Scientist: The target is a TfoX N-terminal domain-containing protein from Bacillota.

Target sequence: MFSSKKEIDYKRLKKDLINEYGAQMVSFSGVFGFLDMCKVEDASNEQLLELAKKEHFNLKKYMK

Starting minibinder: SREKFLRLTNILFDVYRKYKKNPKFKQFLHDLETNPKIRNAFQKLLLIMYDILKGEEPEDVLVKRFFDVLNNAPFSDYAKGVIIELLKKVKQ

Backbone model:
Amino acid sequence: MFSSKKEIDYKRLKKDLINEYGAQMVSFSGVFGFLDMCKVEDASNEQLLELAKKEHFNLKKYMK
Amino acid sequence: SREKFLRLTNILFDVYRKYKKNPKFKQFLHDLETNPKIRNAFQKLLLIMYDILKGEEPEDVLVKRFFDVLNNAPFSDYAKGVIIELLKKVKQ
């Protein structure tokens, strides 16, 4: 069991991931962007961190 | 342009939230993931809806193109219904 000691602003991270996948949806990535966007909508905080790492987000921007 | 893809994103989320627990909608999402014919057709429909939101081409031409793609692809009757709902929201 591992959890962050620092609080990440998960609401802002989720919003930014949705915007990223929305932009991908209207580009070459297309429908896969939409499918990933659906995953973000119901994602746990742990799943949001996994998606952020996959998309190479700087998590330091989301620290309190 | 950023505002137009965000509006399309919000429309897709409204439909996702509405249907996400429905087994037929879950099957539609699975088909998008696993069936290239369905996925490629839906990609074309997404881009047409984005073009409608941008308003740079005649909407009646884009709507006709939308239904040509929809009716020539192997979507289930359920999936067609969801996709038509998306178009109606885009045209609002």

All structures and binding outcomes here are computed predictions, not measurements.

Binder F5 touches target G22, A23 and V26, and binder L46 touches target M25 and V31. If we swap in F5V/L46I, does the binder hold on any differently?

Colleague: Yes, it is predicted to hold on far better, and this becomes the parent for the next round. V5 keeps G22 and V26, and I46 keeps M25. Compact, beta-branched side chains may fit this patch better, though neither replacement can take the credit alone.

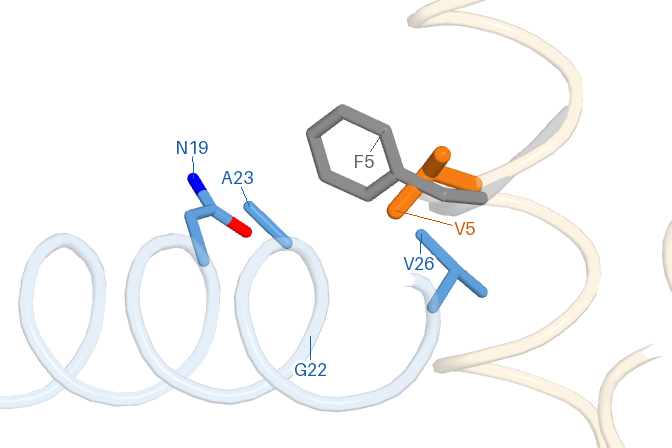
F5V beside target G22, A23 and V26, with the old side chain gray, the new one orange and target residues blue. Only one of the repeated predictions is pictured each time, with dashes for its possible hydrogen bonds; some don't hold up in repeat predictions, and the text doesn't count them.

Scientist: Binder L12 rests against target M25 and F34. Does L12F undermine what the parent does well?

Colleague: No, it builds on it with a large predicted gain and becomes the parent. F12 keeps both partners, and binder T9 now reaches target I18. The broad aromatic ring probably fills this hydrophobic space more fully.

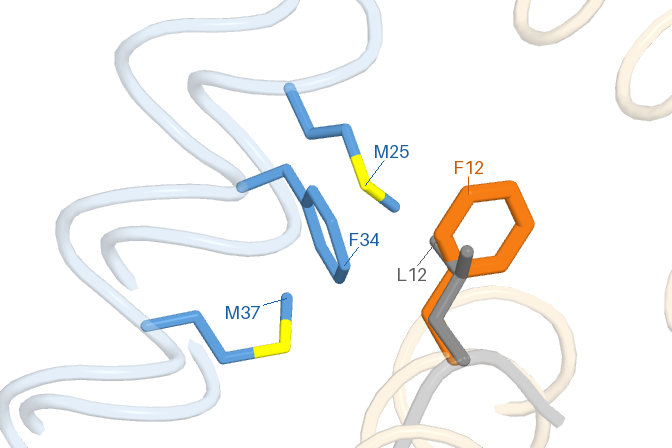
L12F with target M25, F34 and M37.

Scientist: Binder Y16 touches target C38 and E41 and hydrogen-bonds to D42, while binder Y50 meets target V26. Is Y16R/Y50P better, worse or the same as the parent?

Colleague: Far worse in the prediction. R16 forms salt bridges with E41 and D42, but P50 hardly reaches V26. Proline may disturb the binder's third helix, though the two effects can't be separated.

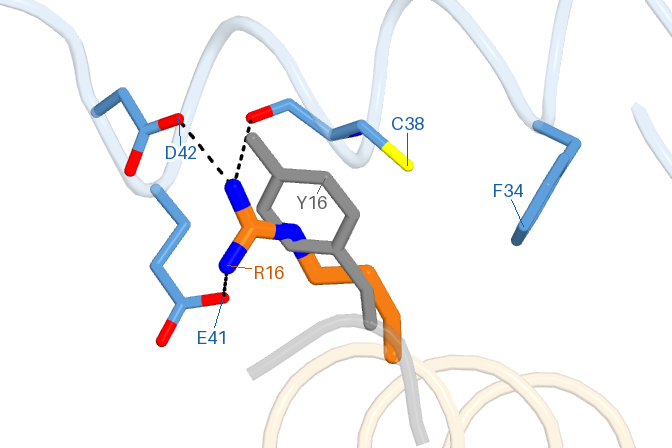
Y16R with target C38, E41 and D42.

Scientist: Back on the parent, F12 lies against target M25 and F34. Does F12Q improve binding?

Colleague: No, it makes predicted binding far worse. Q12 reaches the same pair, but a polar amide is probably a poor substitute for a ring between hydrophobic side chains.

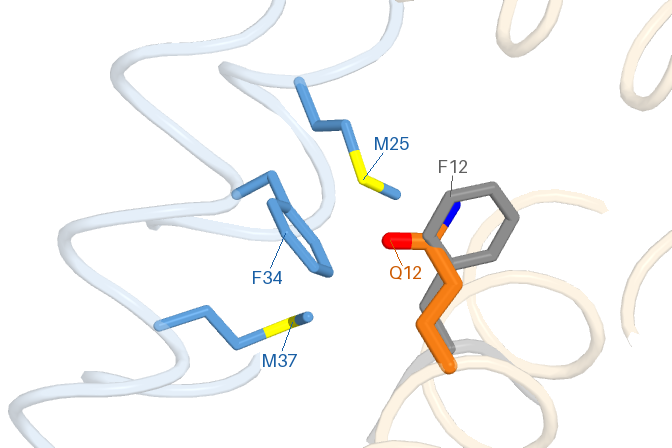
F12Q beside target M25, F34 and M37.

Scientist: Binder E33 touches target L35, and in this parent I46 touches target M25 and V31. Would E33V/I46V disrupt binding?

Colleague: Yes, modelled binding is severely disrupted. V33 keeps L35, while V46 keeps M25 but loses V31. Valine may be too short at 46, although E33V could contribute too.

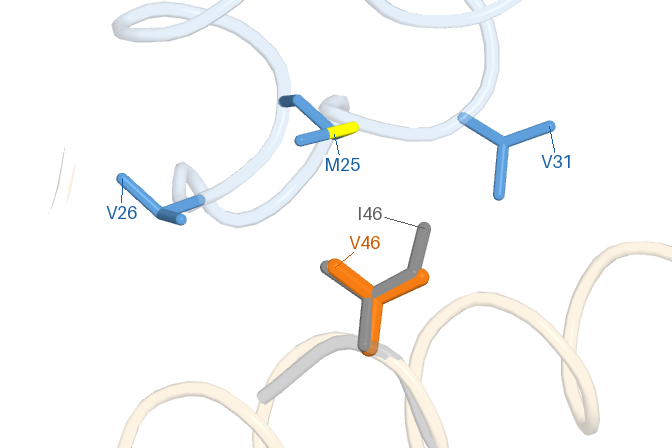
I46V near target M25, V26 and V31.

Scientist: Binder F42 sits against target V31 and F34, a helical turn from I46 on target M25 and V31. Does F42T/I46A damage the interface?

Colleague: Yes, binding is expected to suffer greatly. T42 only grazes V31, and A46 has no lasting target contact. Shrinking both probably leaves this hydrophobic patch poorly covered.

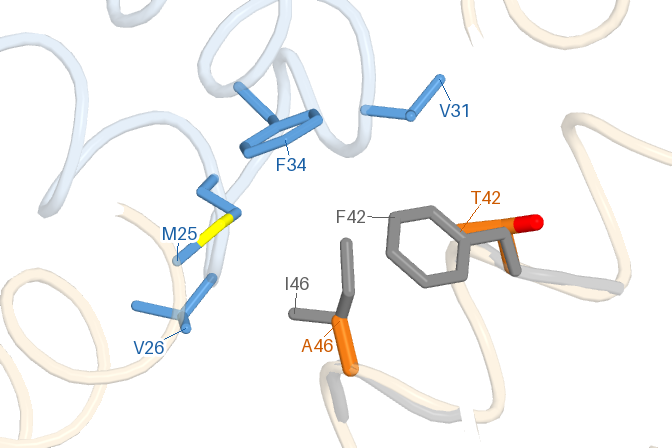
F42T/I46A with target M25, V31 and F34.

Scientist: Binder F12 and F42 share target F34, and also touch target M25 and V31 respectively. With F12L/F42Y, does the binder hold on any differently?

Colleague: Yes, its predicted hold is far weaker. L12 keeps its partners and adds target M37, and Y42 still meets V31 and F34. Losing the ring at 12 probably costs something, as the second round suggests, so the effect of the added hydroxyl at 42 is unclear.

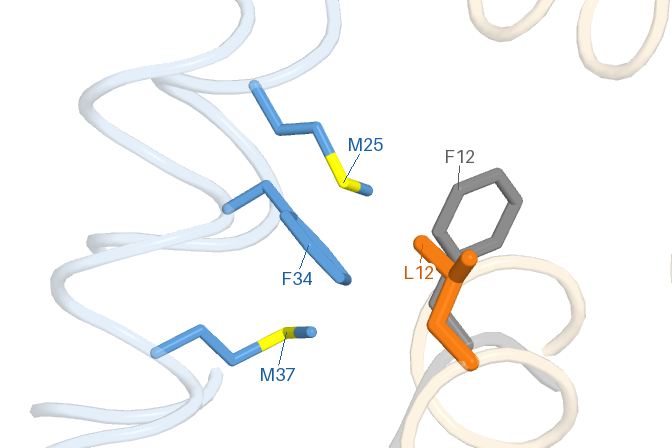
F12L among target M25, F34 and M37.

Scientist: Does I46M alone, where the binder meets target M25 and V31, undermine the parent?

Colleague: Yes, it greatly undermines predicted binding. M46 keeps both and adds target G30, but the binder's first helix loses contacts with target I18, N19 and A23. Isoleucine's stiffer, branched shape may seat the binder better than flexible methionine does.

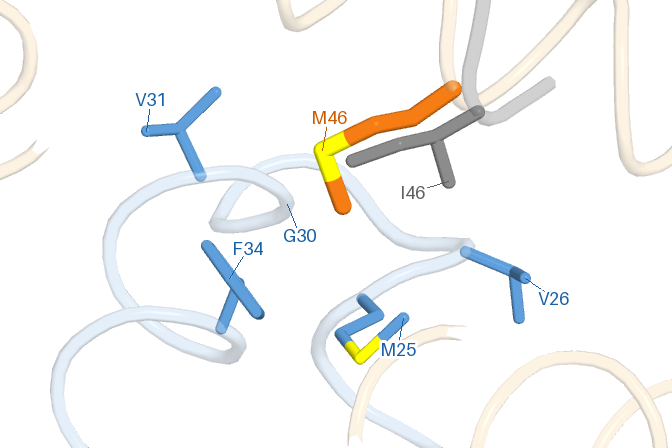
I46M with target M25, G30 and V31.

Scientist: F12V puts a small hydrophobic residue where the binder's ring meets target M25 and F34. Is it better, worse or the same?

Colleague: Worse, by prediction. V12 touches both, plus target M37, yet the first helix again loses contacts with I18, N19 and A23. Being hydrophobic seems insufficient here without the ring's size and shape.

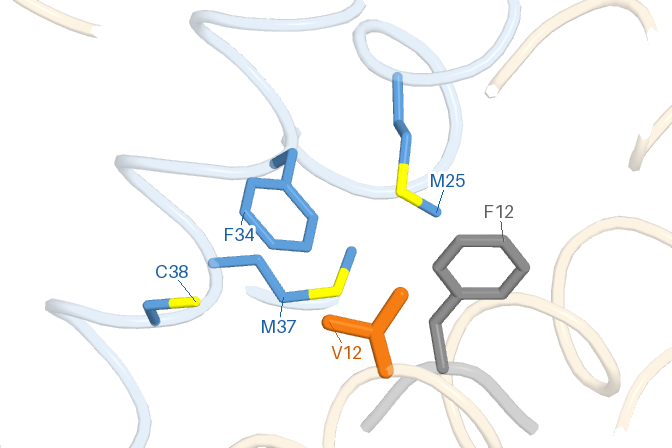
F12V near target M25, F34, M37 and C38.

Scientist: In the parent, V5 touches target A23 and V26, and L32 touches target V31, F34 and L35. Does V5I/L32W improve binding?

Colleague: No, computed binding is far worse. I5 adds target G22, while W32 loses V31. Tryptophan may be too bulky for leucine's place, but either enlargement could be responsible.

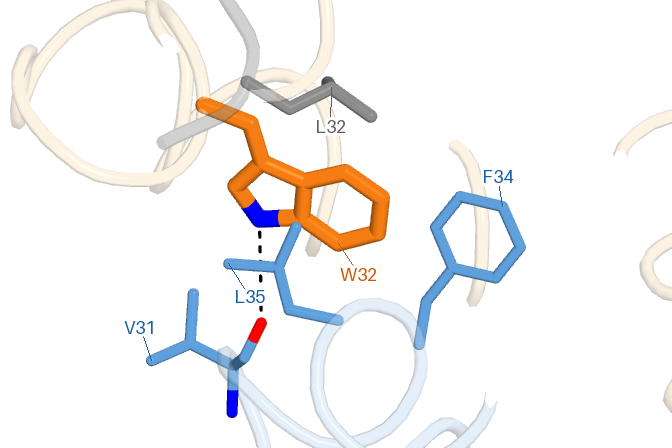
L32W beside target V31, F34 and L35.

Scientist: Would F42I disrupt binding, given that this binder ring contacts target V31 and F34?

Colleague: Yes, predicted binding is weakened. I42 keeps V31 but loses F34, and binder I46 slips off V31. The ring probably spans the two target residues in a way isoleucine cannot.

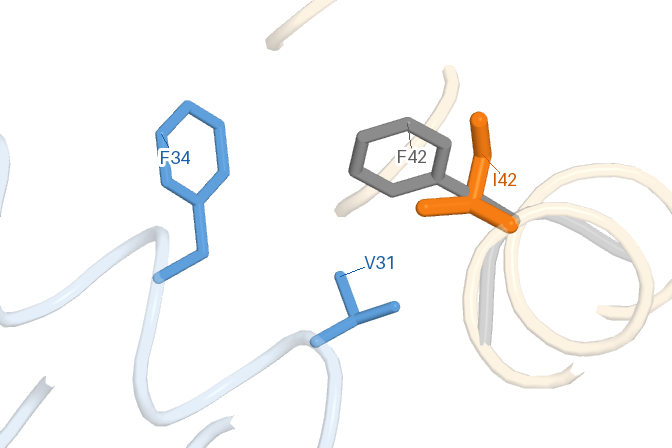
F42I with target V31 and F34.

Scientist: Binder F12 meets target M25 and F34, and its neighbor F13 meets target I18, M37 and E41. Can you tell me whether F12K/F13K damages the interface?

Colleague: Yes, binding is predicted to suffer badly. No reliable bound arrangement emerges, so there are no new contacts to describe. Burying charges against a largely hydrophobic surface is a plausible cause.

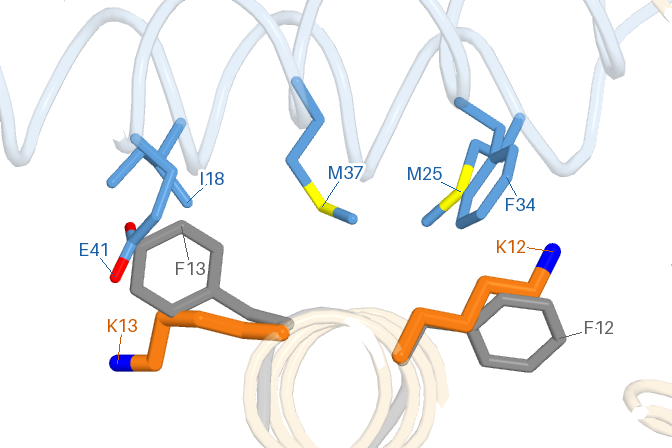
F12K/F13K with target I18, M25, F34, M37 and E41.

Scientist: Binder Q43 touches target G30 and hydrogen-bonds to the backbone of target V31. If we swap in Q43V, does the hold change?

Colleague: Yes, the modelled hold is much weaker. V43 touches V31, but its side chain cannot hydrogen-bond, and binder L32 loses target L35. Glutamine's reach and polar tip may suit the backbone beside this target loop.

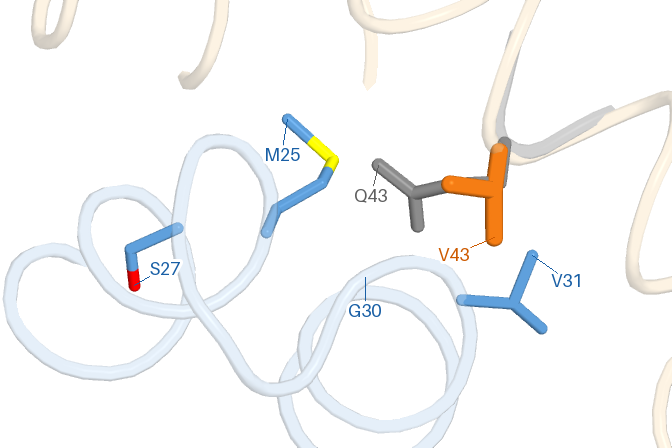
Q43V near target S27, G30 and V31.

Scientist: Binder V5 rests on target A23 and V26, while binder K37 has no persistent target partner. Does V5Y/K37E undermine the parent?

Colleague: Yes, it lowers predicted binding. Y5 keeps both contacts and adds target G22, and E37 stays off the interface. The contacts don't explain the loss, which could come from the bulk at 5 or the charge reversal.

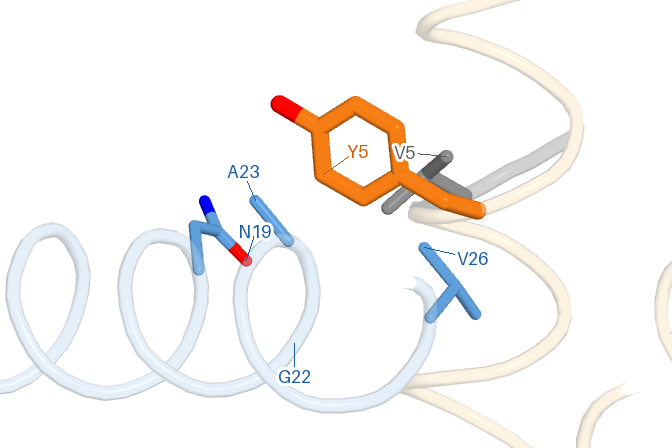
V5Y beside target G22, A23 and V26.

Scientist: F13N replaces the binder ring lying against target I18, M37 and E41. Is that better, worse or the same as the parent?

Colleague: Better in the prediction, and it becomes the parent. N13 gives up the ring's contacts and hydrogen-bonds to E41, so a small polar residue may suit this acidic neighbor. The gain comes even though binder K20 loses a salt bridge to E41 and binder Q43 loses its backbone hydrogen bond.

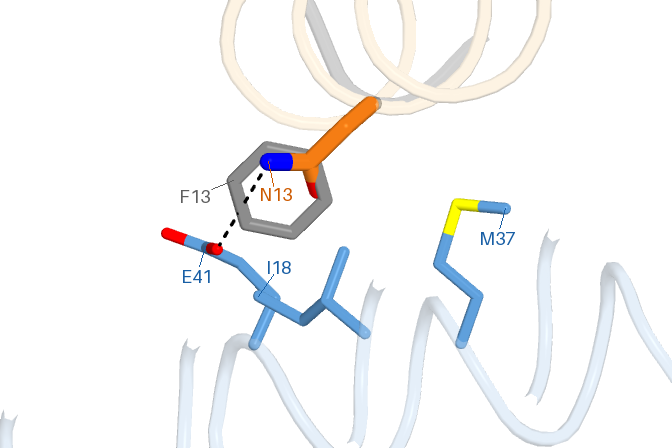
F13N with target I18, M37 and E41.

Scientist: Binder R39 lies along target V31 and F32. Does R39M improve binding?

Colleague: No, it is predicted to be roughly neutral, so the parent keeps R39. M39 touches the same pair, suggesting that arginine's hydrocarbon stretch matters more here than its charge.

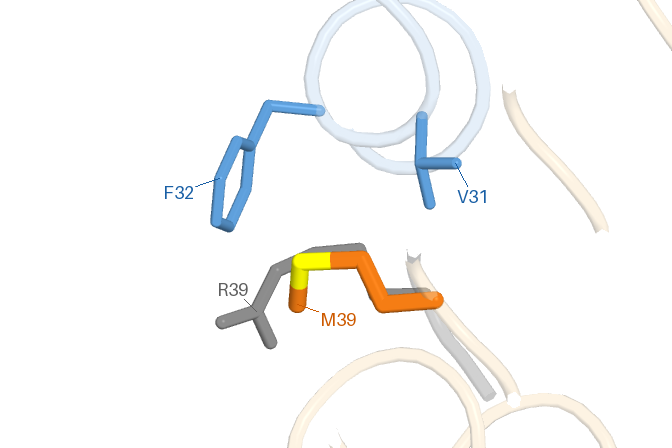
R39M beside target V31 and F32.

Scientist: Binder T9 touches target I18, G22 and M37, and binder Y50 touches target V26. Would T9R/Y50L disrupt binding?

Colleague: Yes, modelled binding drops. R9 keeps those partners and hydrogen-bonds to target N19, and L50 keeps V26. However, binder V5 loses target A23 and binder L6 loses N19. Arginine may crowd the first helix, though losing the ring at 50 could also matter.

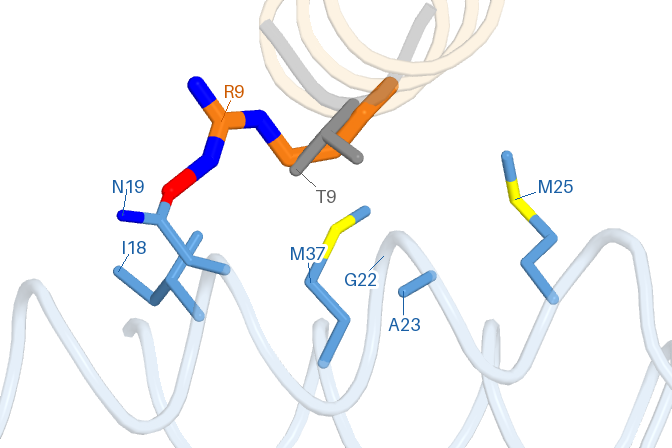
T9R among target I18, N19, G22 and M37.

Scientist: Binder R17 lies against target E41 and forms a salt bridge with it. Does R17A damage the interface?

Colleague: No, binding is expected to hold at about the same level, and the parent stays unchanged. A17 scarcely reaches E41. The bridge seems dispensable, perhaps because binder N13 and Y16 also engage that glutamate.

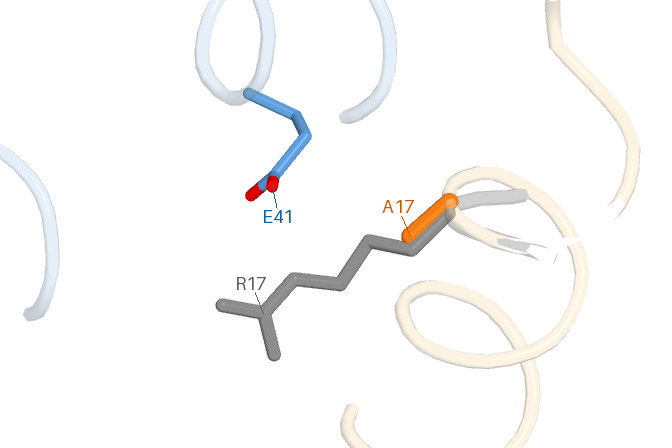
R17A with target E41.

Scientist: Which design ranks highest overall?

Colleague: The one carrying F5V/L12F/F13N/L46I, which is predicted to bind far better than the start.

Its sequence: SREKVLRLTNIFNDVYRKYKKNPKFKQFLHDLETNPKIRNAFQKLILIMYDILKGEEPEDVLVKRFFDVLNNAPFSDYAKGVIIELLKKVKQ

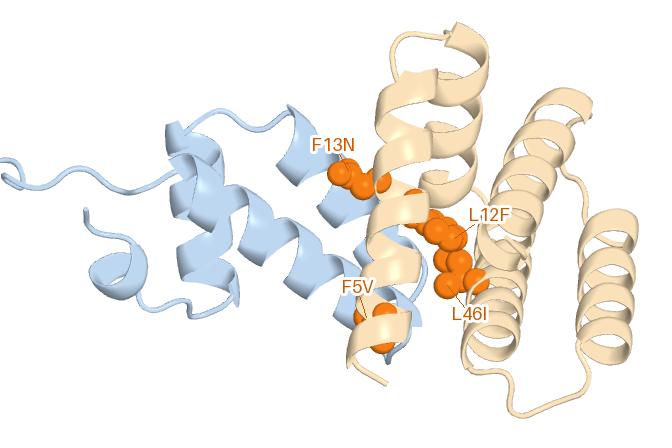
The whole final complex, with the target pale blue, the binder pale orange and the F5V/L12F/F13N/L46I side chains as orange spheres.

Scientist: So what does this target want from a binder?

Colleague: The predictions favor closely fitted hydrophobic side chains over target M25, V31 and F34. On the binder, that means phenylalanine at 12 and 42 and isoleucine at 46, each supported by single replacements. Compact V5 and T9, along with L32 and Y50, complete that surface, though their evidence comes only from paired changes.

Around this core, they favor polar binder residues: glutamine at 43 near target G30, and asparagine at 13 facing target E41. Binder Y16 and K20 engage target D42, but neither is tested alone. Binder position 39 tolerates methionine and 17 tolerates alanine.

They argue against smaller or polar residues in the core and against methionine at 46. Less certainly, they disfavor extra bulk at 5, 9 or 32 and proline in the third helix. An added contact or salt bridge is no guarantee of better predicted binding, and the fit of the whole surface appears to matter more.